Designing a minibinder against bacterial hemerythrin

The target is a bacterial hemerythrin, with this sequence: MKKIEWTPSLAVGIDSIDKQHQELFRRIGDLLDACNEGHGQEAISEVLRFLENYVADHFGNEEKLMEKYQYPDTMFHKGQHVAFIDKFTELKTKLEANGPSVPLVVGINIHVVKWLNDHILRVDRLLGRFLQEKGVS

The starting binder is: MEFETFEEFFEYLQRKYGLEGIDVDEVLEIFEKYPDDDEKVIEAIYEILKKKNPDASDDDLILFITRLYLYYFAENGDFDEYVLDFFFYR

Here is the predicted structure of the unmutated complex.
Amino acid sequence: MKKIEWTPSLAVGIDSIDKQHQELFRRIGDLLDACNEGHGQEAISEVLRFLENYVADHFGNEEKLMEKYQYPDTMFHKGQHVAFIDKFTELKTKLEANGPSVPLVVGINIHVVKWLNDHILRVDRLLGRFLQEKGVS
Amino acid sequence: MEFETFEEFFEYLQRKYGLEGIDVDEVLEIFEKYPDDDEKVIEAIYEILKKKNPDASDDDLILFITRLYLYYFAENGDFDEYVLDFFFYR
């Protein structure tokens, strides 16, 4: 598999959002590298701890920007943030109750990949375009 | 990296991870039975793989199931090229 890394072609054009995306891509890449090296179950707790801290900073930043500039799709975008937090809470609860397992690590990988594809690479780009049109950088 | 069918990708993954004795039709039935329940699909496939390959490493099973699931999902989905290259590159 190719190494997952953030590149400038993935930028949404908003410095604070792009910096947060860079850190996310780095941490997800570390998890997937650990899986390829036989350490995926050991790495999963670190990724969930990262995600726990990440959601407060990243989602909060985007929601402040959407409010400040009256983004028309705020409800849809916030809805994706809520859905991510709900699924994250479910996965964290299972990890705390049962420890890591093959099905749980697979579920986390799938959730993360779908979220990268659907939210980070698509929905955040729409927000980035809107903010750039408002003069934000 | 183009596979024409799910069955071709499944066979590729079996060779790559050394997982044998697995009926692709049984796996496809799991996807069809639980079209909206990721957890049940993952758990059911894991049980089949582990039963047939009891000494398989956990990380090989993680990679196999993750790639298989995402390929199945991608056949009817629109993934960004970056995501497709990451998971389906040979």
């Amino acid at each position: 598999m190719k190494k997952i890394e953030w590149t400038p072609s993935l930028a949404v054009g908003i410095d604070s959002i792009d910096k947060q995306h860079q850190e996310l891509f780095r941490r997800i890449g570390d998890l997937l590298d650990a899986c390829n090296e036989g350490h995926g179950q050991e790495a999963i707790s670190e990724v969930l701890r990262f995600l726990e801290n990440y959601v407060a900073d990243h989602f909060g930043n985007e929601e402040k920007l959407m409010e400040k500039y009256q983004y028309p799709d705020t409800m849809f975008h916030k809805g994706q943030h809520v859905a991510f937090i709900d699924k994250f809470t479910e996965l964290k609860t299972k990890l705390e109750a049962n420890g890591p397992s093959v099905p749980l690590v697979v579920g986390i990988n799938i959730h993360v990949v779908k979220w990268l594809n659907d939210h980070i690479l698509r929905v955040d780009r729409l927000l980035g375009r809107f903010l750039q049109e408002k003069g934000v950088s | 990296m183009e596979f024409e069918t799910f069955e071709e990708f499944f066979e590729y993954l079996q060779r790559k991870y050394g997982l044998e004795g697995i009926d692709v039709d049984e796996v496809l039935e799991i996807f069809e039975k639980y079209p909206d329940d990721d957890e049940k699909v993952i758990e059911a496939i894991y049980e089949i793989l582990k039963k047939k390959n009891p000494d398989a490493s956990d990380d090989d099973l993680i990679l196999f199931i993750t790639r298989l699931y995402l390929y199945y999902f991608a056949e009817n989905g629109d993934f960004d090229e970056y995501v497709l290259d990451f998971f389906f590159y040979r």

All structures here, and every rise, fall or lack of change in binding, are computed estimates rather than measurements.

Step 1 makes Y69R in the binder's fourth helix, where Tyr69 rests against the target's Ile110 and Lys114. Is it true that this would leave predicted binding unaffected?

Result: Yes, essentially unaffected. Arg69 keeps Ile110 but loses Lys114, suggesting that the latter contact is dispensable. The starting binder remains the best design so far, and changes only when a step improves on it.

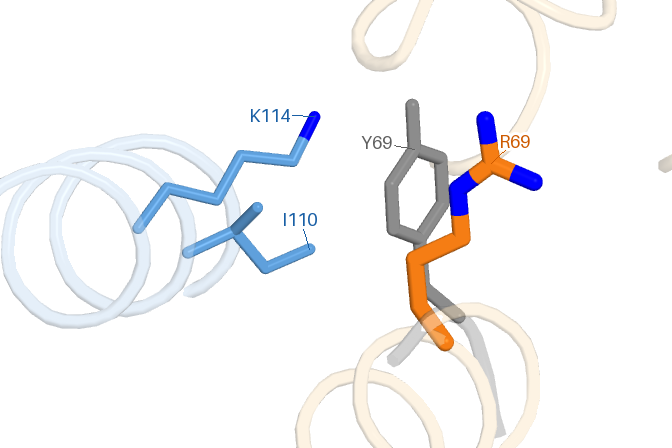
Y69R beside the target's Ile110 and Lys114, with the old side chain gray, the new one orange and target residues blue. These views use one predicted model apiece and draw its polar contacts as dashes; the text counts only contacts that most of the models share.

Step 2 tries D38E+L70I. The binder's Asp38, in helix 3, forms a salt bridge with the target's Lys114, while Leu70, in helix 4, meets the target's Val113. Might this variant be expected to bind more poorly?

Result: No; binding should be similar. Glu38 keeps the salt bridge and Ile70 the hydrophobic contact, probably because each preserves the original chemistry.

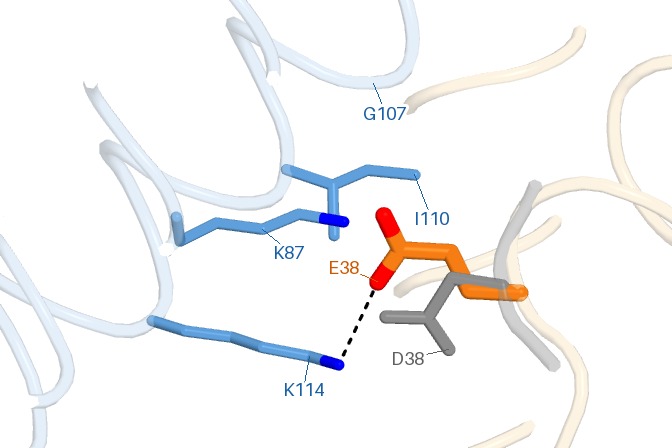
D38E with the target's Lys87, Gly107, Ile110 and Lys114.

Step 3 is D58N. In binder helix 4, Asp58 hydrogen-bonds to the target's Gln41 and touches its Val102. What is the predicted effect on binding?

Result: Neutral. Asn58 makes the same contacts, so the negative charge appears unnecessary.

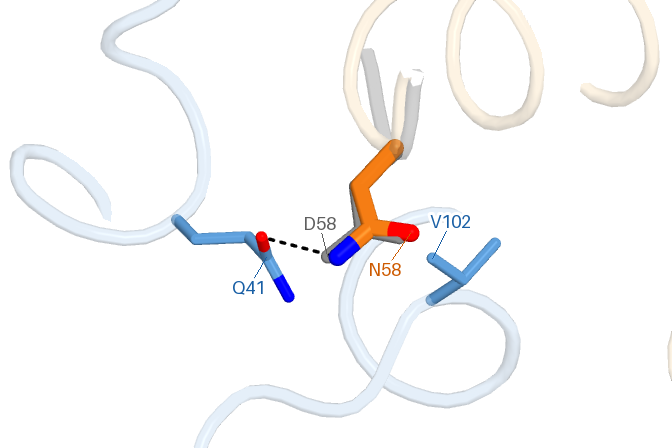
D58N with the target's Gln41 and Val102.

Step 4 combines T66I+D78G. The binder's Thr66, in helix 4, only grazes the target's Val106 and Asn109, and its loop residue Asp78 makes a backbone hydrogen bond to the target's Arg122. Does the pair hurt or help predicted binding?

Result: Neither. Ile66 sits more fully against both neighbors, and Gly78 bonds to the target's Asn117 instead. Elsewhere, binder Phe79 reaches target Val113, while binder Asp59 loses its bond to target Gly40. Gains and losses may cancel.

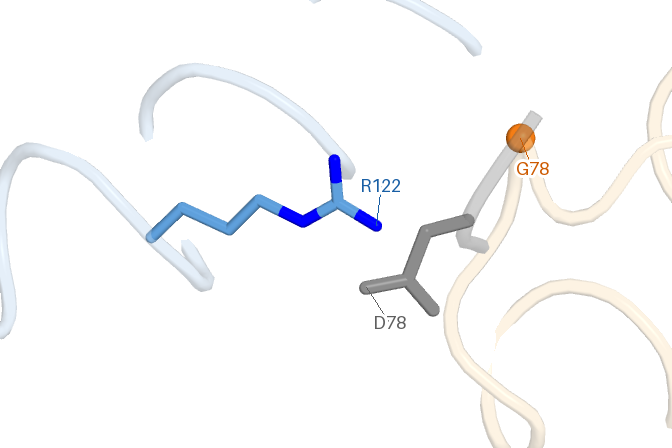
D78G with the target's Arg122.

Step 5 makes F79I+Y89F in binder loops. Phe79 lies against the target's Asn117, and Tyr89 just brushes its Lys2. Does this make the binder bind better in the model?

Result: No, predicted binding stays about the same. Ile79 keeps Asn117, and Phe89 settles against the target's Met1 and Ile4. However, the binder's Asp78 and Asp80 lose their links to the target's Arg122 and Arg125, perhaps offsetting the added hydrophobic contact.

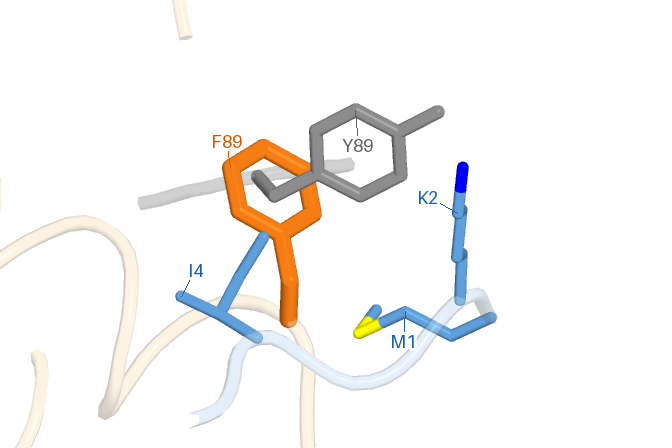
Y89F with the target's Met1, Lys2 and Ile4, the old binder laid onto the new pose.

Step 6 is D80E. The binder's loop residue Asp80 makes a backbone hydrogen bond to the target's Asn117, touches its Leu121 and pairs with its Arg125. If the binder carried D80E, would its predicted binding get stronger?

Result: No, it would stay about the same. Glu80 keeps Asn117 and Leu121 but moves its salt bridge to the target's Arg122. Either arginine seems an adequate partner.

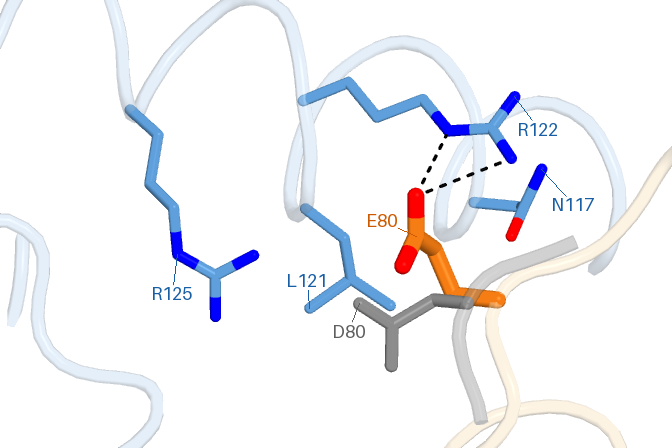
D80E with the target's Asn117, Leu121, Arg122 and Arg125.

Step 7 tries L61Y in binder helix 4, where Leu61 hardly reaches the target's Val102. Is it true that this would leave modelled binding unaffected?

Result: Yes, essentially unaffected. Tyr61 makes fuller contact with Val102, but several binder residues already touch that valine, so more coverage may add little.

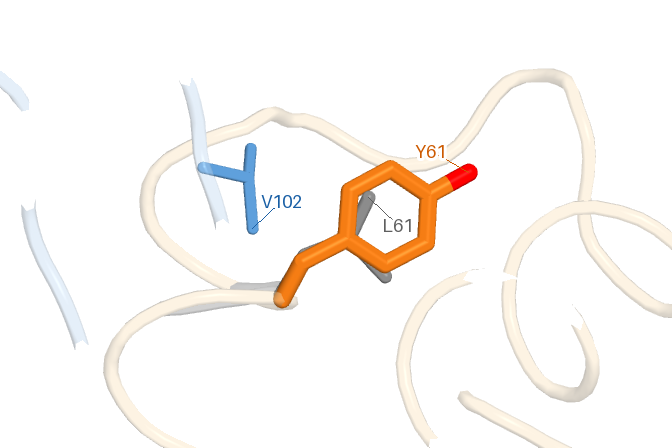
L61Y with the target's Val102.

Step 8, D58F, returns to the binder's Asp58, which meets the target's Gln41 and Val102. Might this variant be expected to bind more poorly?

Result: No; binding should be similar. Phe58 gives up the hydrogen bond to Gln41 but spreads onto the target's Pro100, Ser101 and Val105. With aspartate, asparagine and phenylalanine faring alike, this position looks permissive.

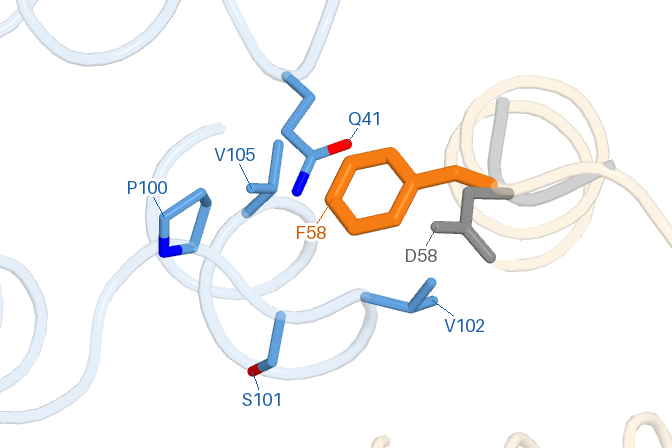
D58F with the target's Gln41, Pro100, Ser101, Val102 and Val105.

Step 9 makes I62Q. The binder's Ile62, in helix 4, nestles among the target's Val102, Val105 and Val106. What is the computed effect on binding?

Result: Neutral. Gln62 touches the same valines, although binder residues 59 and 63 lose contacts around the target's Cys35 to Gly40. A polar residue might seem ill suited here, but glutamine's methylene groups may supply enough nonpolar surface.

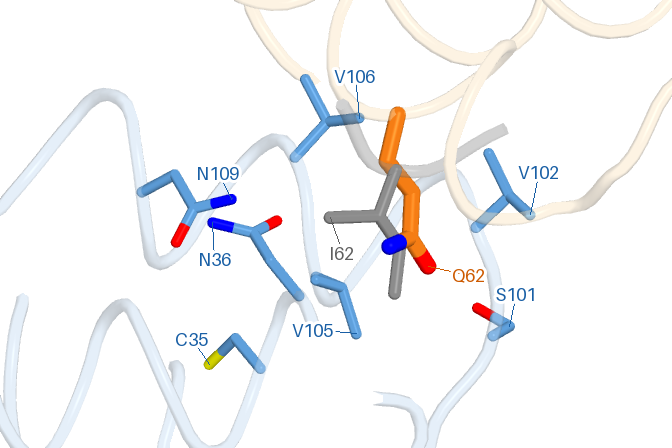
I62Q with target residues including Val102, Val105 and Val106.

Step 10 is D59Q. In binder helix 4, Asp59 touches the target's Gly38 and hydrogen-bonds to the backbone of its Gly40. Does the mutation hurt or help predicted binding?

Result: It helps. Gln59 bonds instead to the backbone of the target's Asn36 and lies along Asn36 and Glu37, while binder Leu63 loses target Cys35. The longer amide can donate a hydrogen bond, and removing a negative charge near Glu37 may also help. D59Q is carried forward in the best design so far.

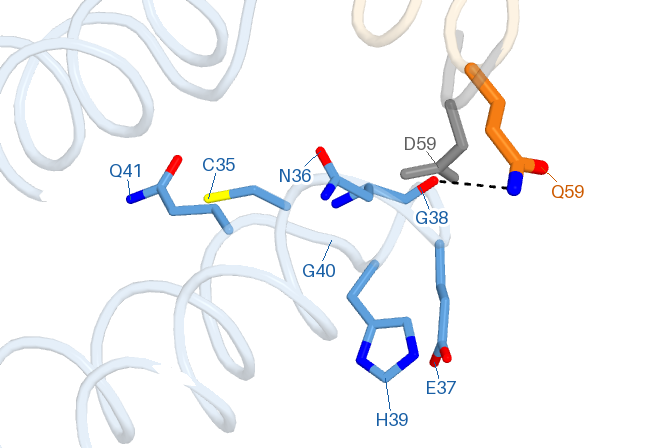
D59Q with the target's stretch from Cys35 to Gln41.

Step 11 tries Y82N+F86Y in binder helix 5. Tyr82 rests on the target's Ile4, Leu10 and Phe25 and bonds to its Glu5 backbone, while Phe86 contacts its Lys3 and Ile4. Is the pair predicted to make the binder bind better?

Result: No, binding stays about the same. Asn82 retains only glancing contacts, whereas Tyr86 adds the target's Leu32 and a hydrogen bond to its Asp33. These may compensate for the missing ring at 82.

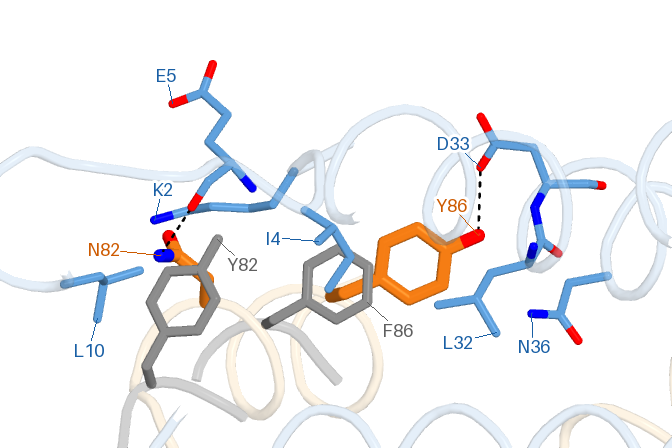
Y82N+F86Y with target residues including Ile4, Glu5, Leu10, Leu32 and Asp33.

Step 12 takes F86Y alone, again replacing the binder ring that touches the target's Lys3 and Ile4. If the binder carried only this extra mutation, would its modelled binding get stronger?

Result: No, it would stay about the same. Tyr86 keeps those contacts and adds the target's Lys2, but makes no bond to Asp33. The hydroxyl seems to offer little by itself, and comparison with step 11 suggests that Tyr82 is replaceable, at least alongside Tyr86.

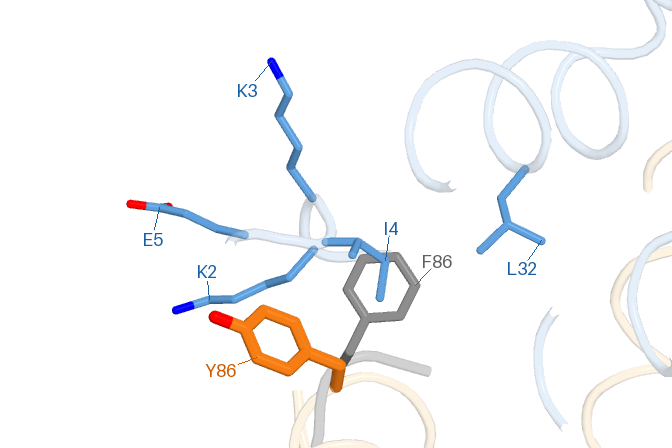
F86Y with the target's Lys2, Lys3, Ile4, Glu5 and Leu32.

Step 13 makes R90K at the binder's C terminus, where Arg90 touches the target's Met1. Is it true that this would leave predicted binding unaffected?

Result: Yes, essentially unaffected. Lys90 has no lasting contact with the target, which suggests that this meeting of chain ends contributes little.

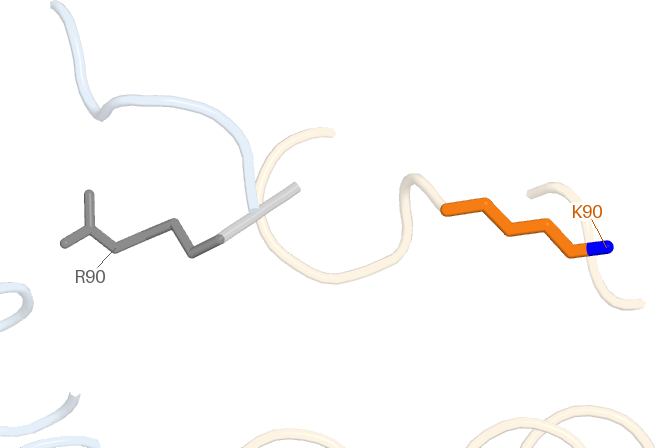
R90K, with the old binder laid onto the new pose and no target residue close enough to be drawn.

Step 14 combines F73L+F86V. The binder's Phe73, in helix 4, has no consistent target contact, and its Phe86 lies against the target's Lys3 and Ile4. Might this variant be expected to bind more poorly?

Result: No; it should bind better. Leu73 skims the target's Ile110 and Lys114, and Val86 meets the target's Lys2 with a backbone-to-backbone hydrogen bond. Binder Thr66 gains a hydrogen bond to target Asn109, and binder Asp78 a salt bridge to target Arg122, though binder Ile42 loses target Ile110 and binder Tyr69 its bond to target Lys114. Smaller side chains may let the surfaces settle together, but neither mutation can be credited alone. Both join D59Q in the best design so far.

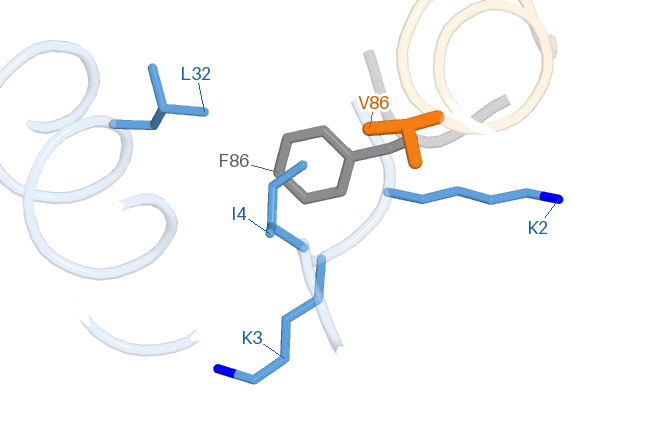
F86V with the target's Lys2, Lys3, Ile4 and Leu32.

Step 15 tries I65Y+T66L in binder helix 4. Ile65 touches the target's Val106, and Thr66 now hydrogen-bonds to its Asn109. What is the predicted effect on binding?

Result: Negative, and strongly so. Tyr65 still meets Val106, and Leu66 touches Asn109 and the target's Ile110, but the hydrogen bond is gone. That loss, or crowding by larger side chains, may be responsible. Yet Ile66 was tolerated in step 4, before this bond appeared, and the contacts alone do not explain so large a drop. The pair is discarded.

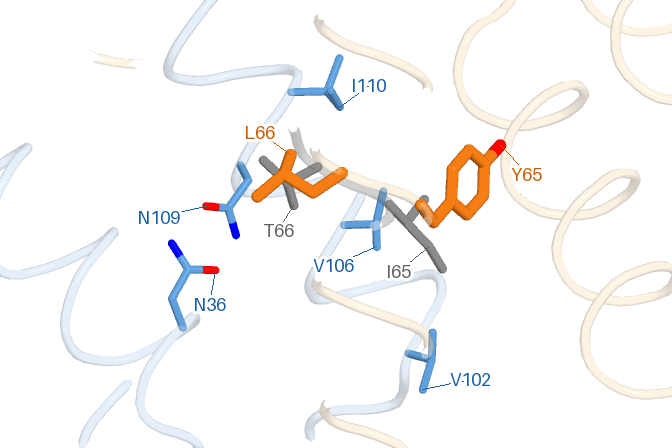
I65Y+T66L with the target's Asn36, Val102, Val106, Asn109 and Ile110.

Step 16 makes E43M+D78N. The binder's Glu43, in helix 3, touches the target's Pro103. Its Asp78 makes backbone hydrogen bonds to the target's Asn117 and Arg122, and a salt bridge with that arginine. Does this pair hurt or help computed binding?

Result: Neither. Met43 stays on Pro103, and Asn78 keeps only the bond to Asn117. The salt bridge seems expendable, unless methionine makes up for it.

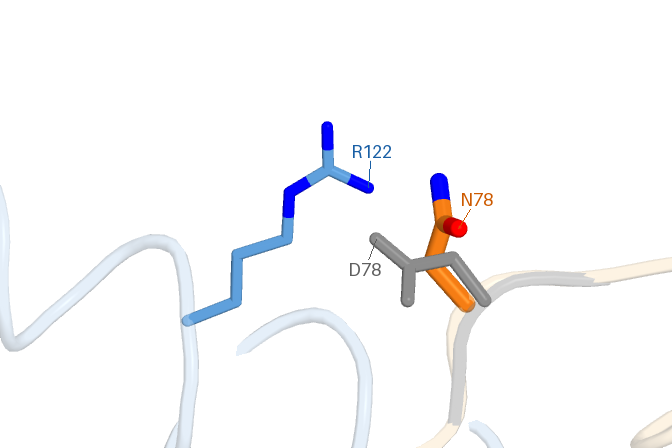
D78N with the target's Arg122.

Step 17 is Y46F+Y69F. The binder's Tyr46, in helix 3, covers the target's Val102 and Pro103, and its Tyr69 rests on the target's Ile110. Does removing both hydroxyls make the binder bind better in the model?

Result: No, predicted binding stays about the same. Both phenylalanines keep those contacts, so the rings probably suffice against these nonpolar partners.

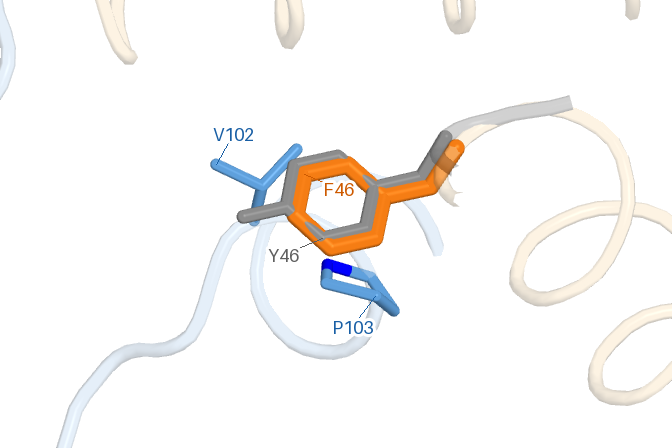
Y46F with the target's Val102 and Pro103.

The best design overall comes from step 14 and carries D59Q+F73L+F86V. It is predicted to bind far better than the starting binder, with a confidently modelled interface.

Its sequence is: MEFETFEEFFEYLQRKYGLEGIDVDEVLEIFEKYPDDDEKVIEAIYEILKKKNPDASDQDLILFITRLYLYYLAENGDFDEYVLDVFFYR

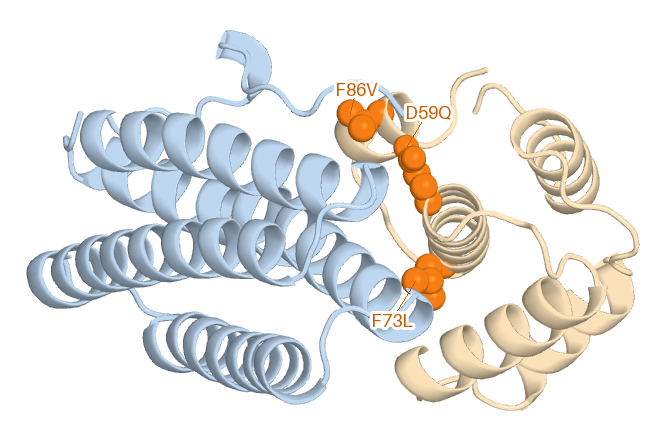
The whole final complex, with the target pale blue, the binder pale orange and side chains that differ from the start as orange spheres.

What does this target want from a binder? The predictions favor largely nonpolar cover for the target's helical face from Val102 to Val113, supplied by binder Ile42, Tyr46, Ile62, Ile65, Tyr69 and Leu70. Binder Phe87 adds hydrophobic contact with the target's Ile4, Leu32 and Val113. There is some latitude, since glutamine at 62 and arginine at 69 are tolerated.

Around that surface, the predictions favor glutamine at binder position 59, bonding to the target's Asn36 backbone, and the smaller pair Leu73 and Val86, with which binder Thr66 bonds to target Asn109. Acidic binder residues at 38, 39, 80 and 85 suit the target's Lys114, Lys94, Arg125 and Lys2, although the charge at 78 appears optional.

The main thing to avoid is enlarging binder positions 65 and 66 together at the cost of the Asn109 hydrogen bond. Extra aromatic bulk at 58 or 61 brings no predicted gain, so more contact alone is not enough.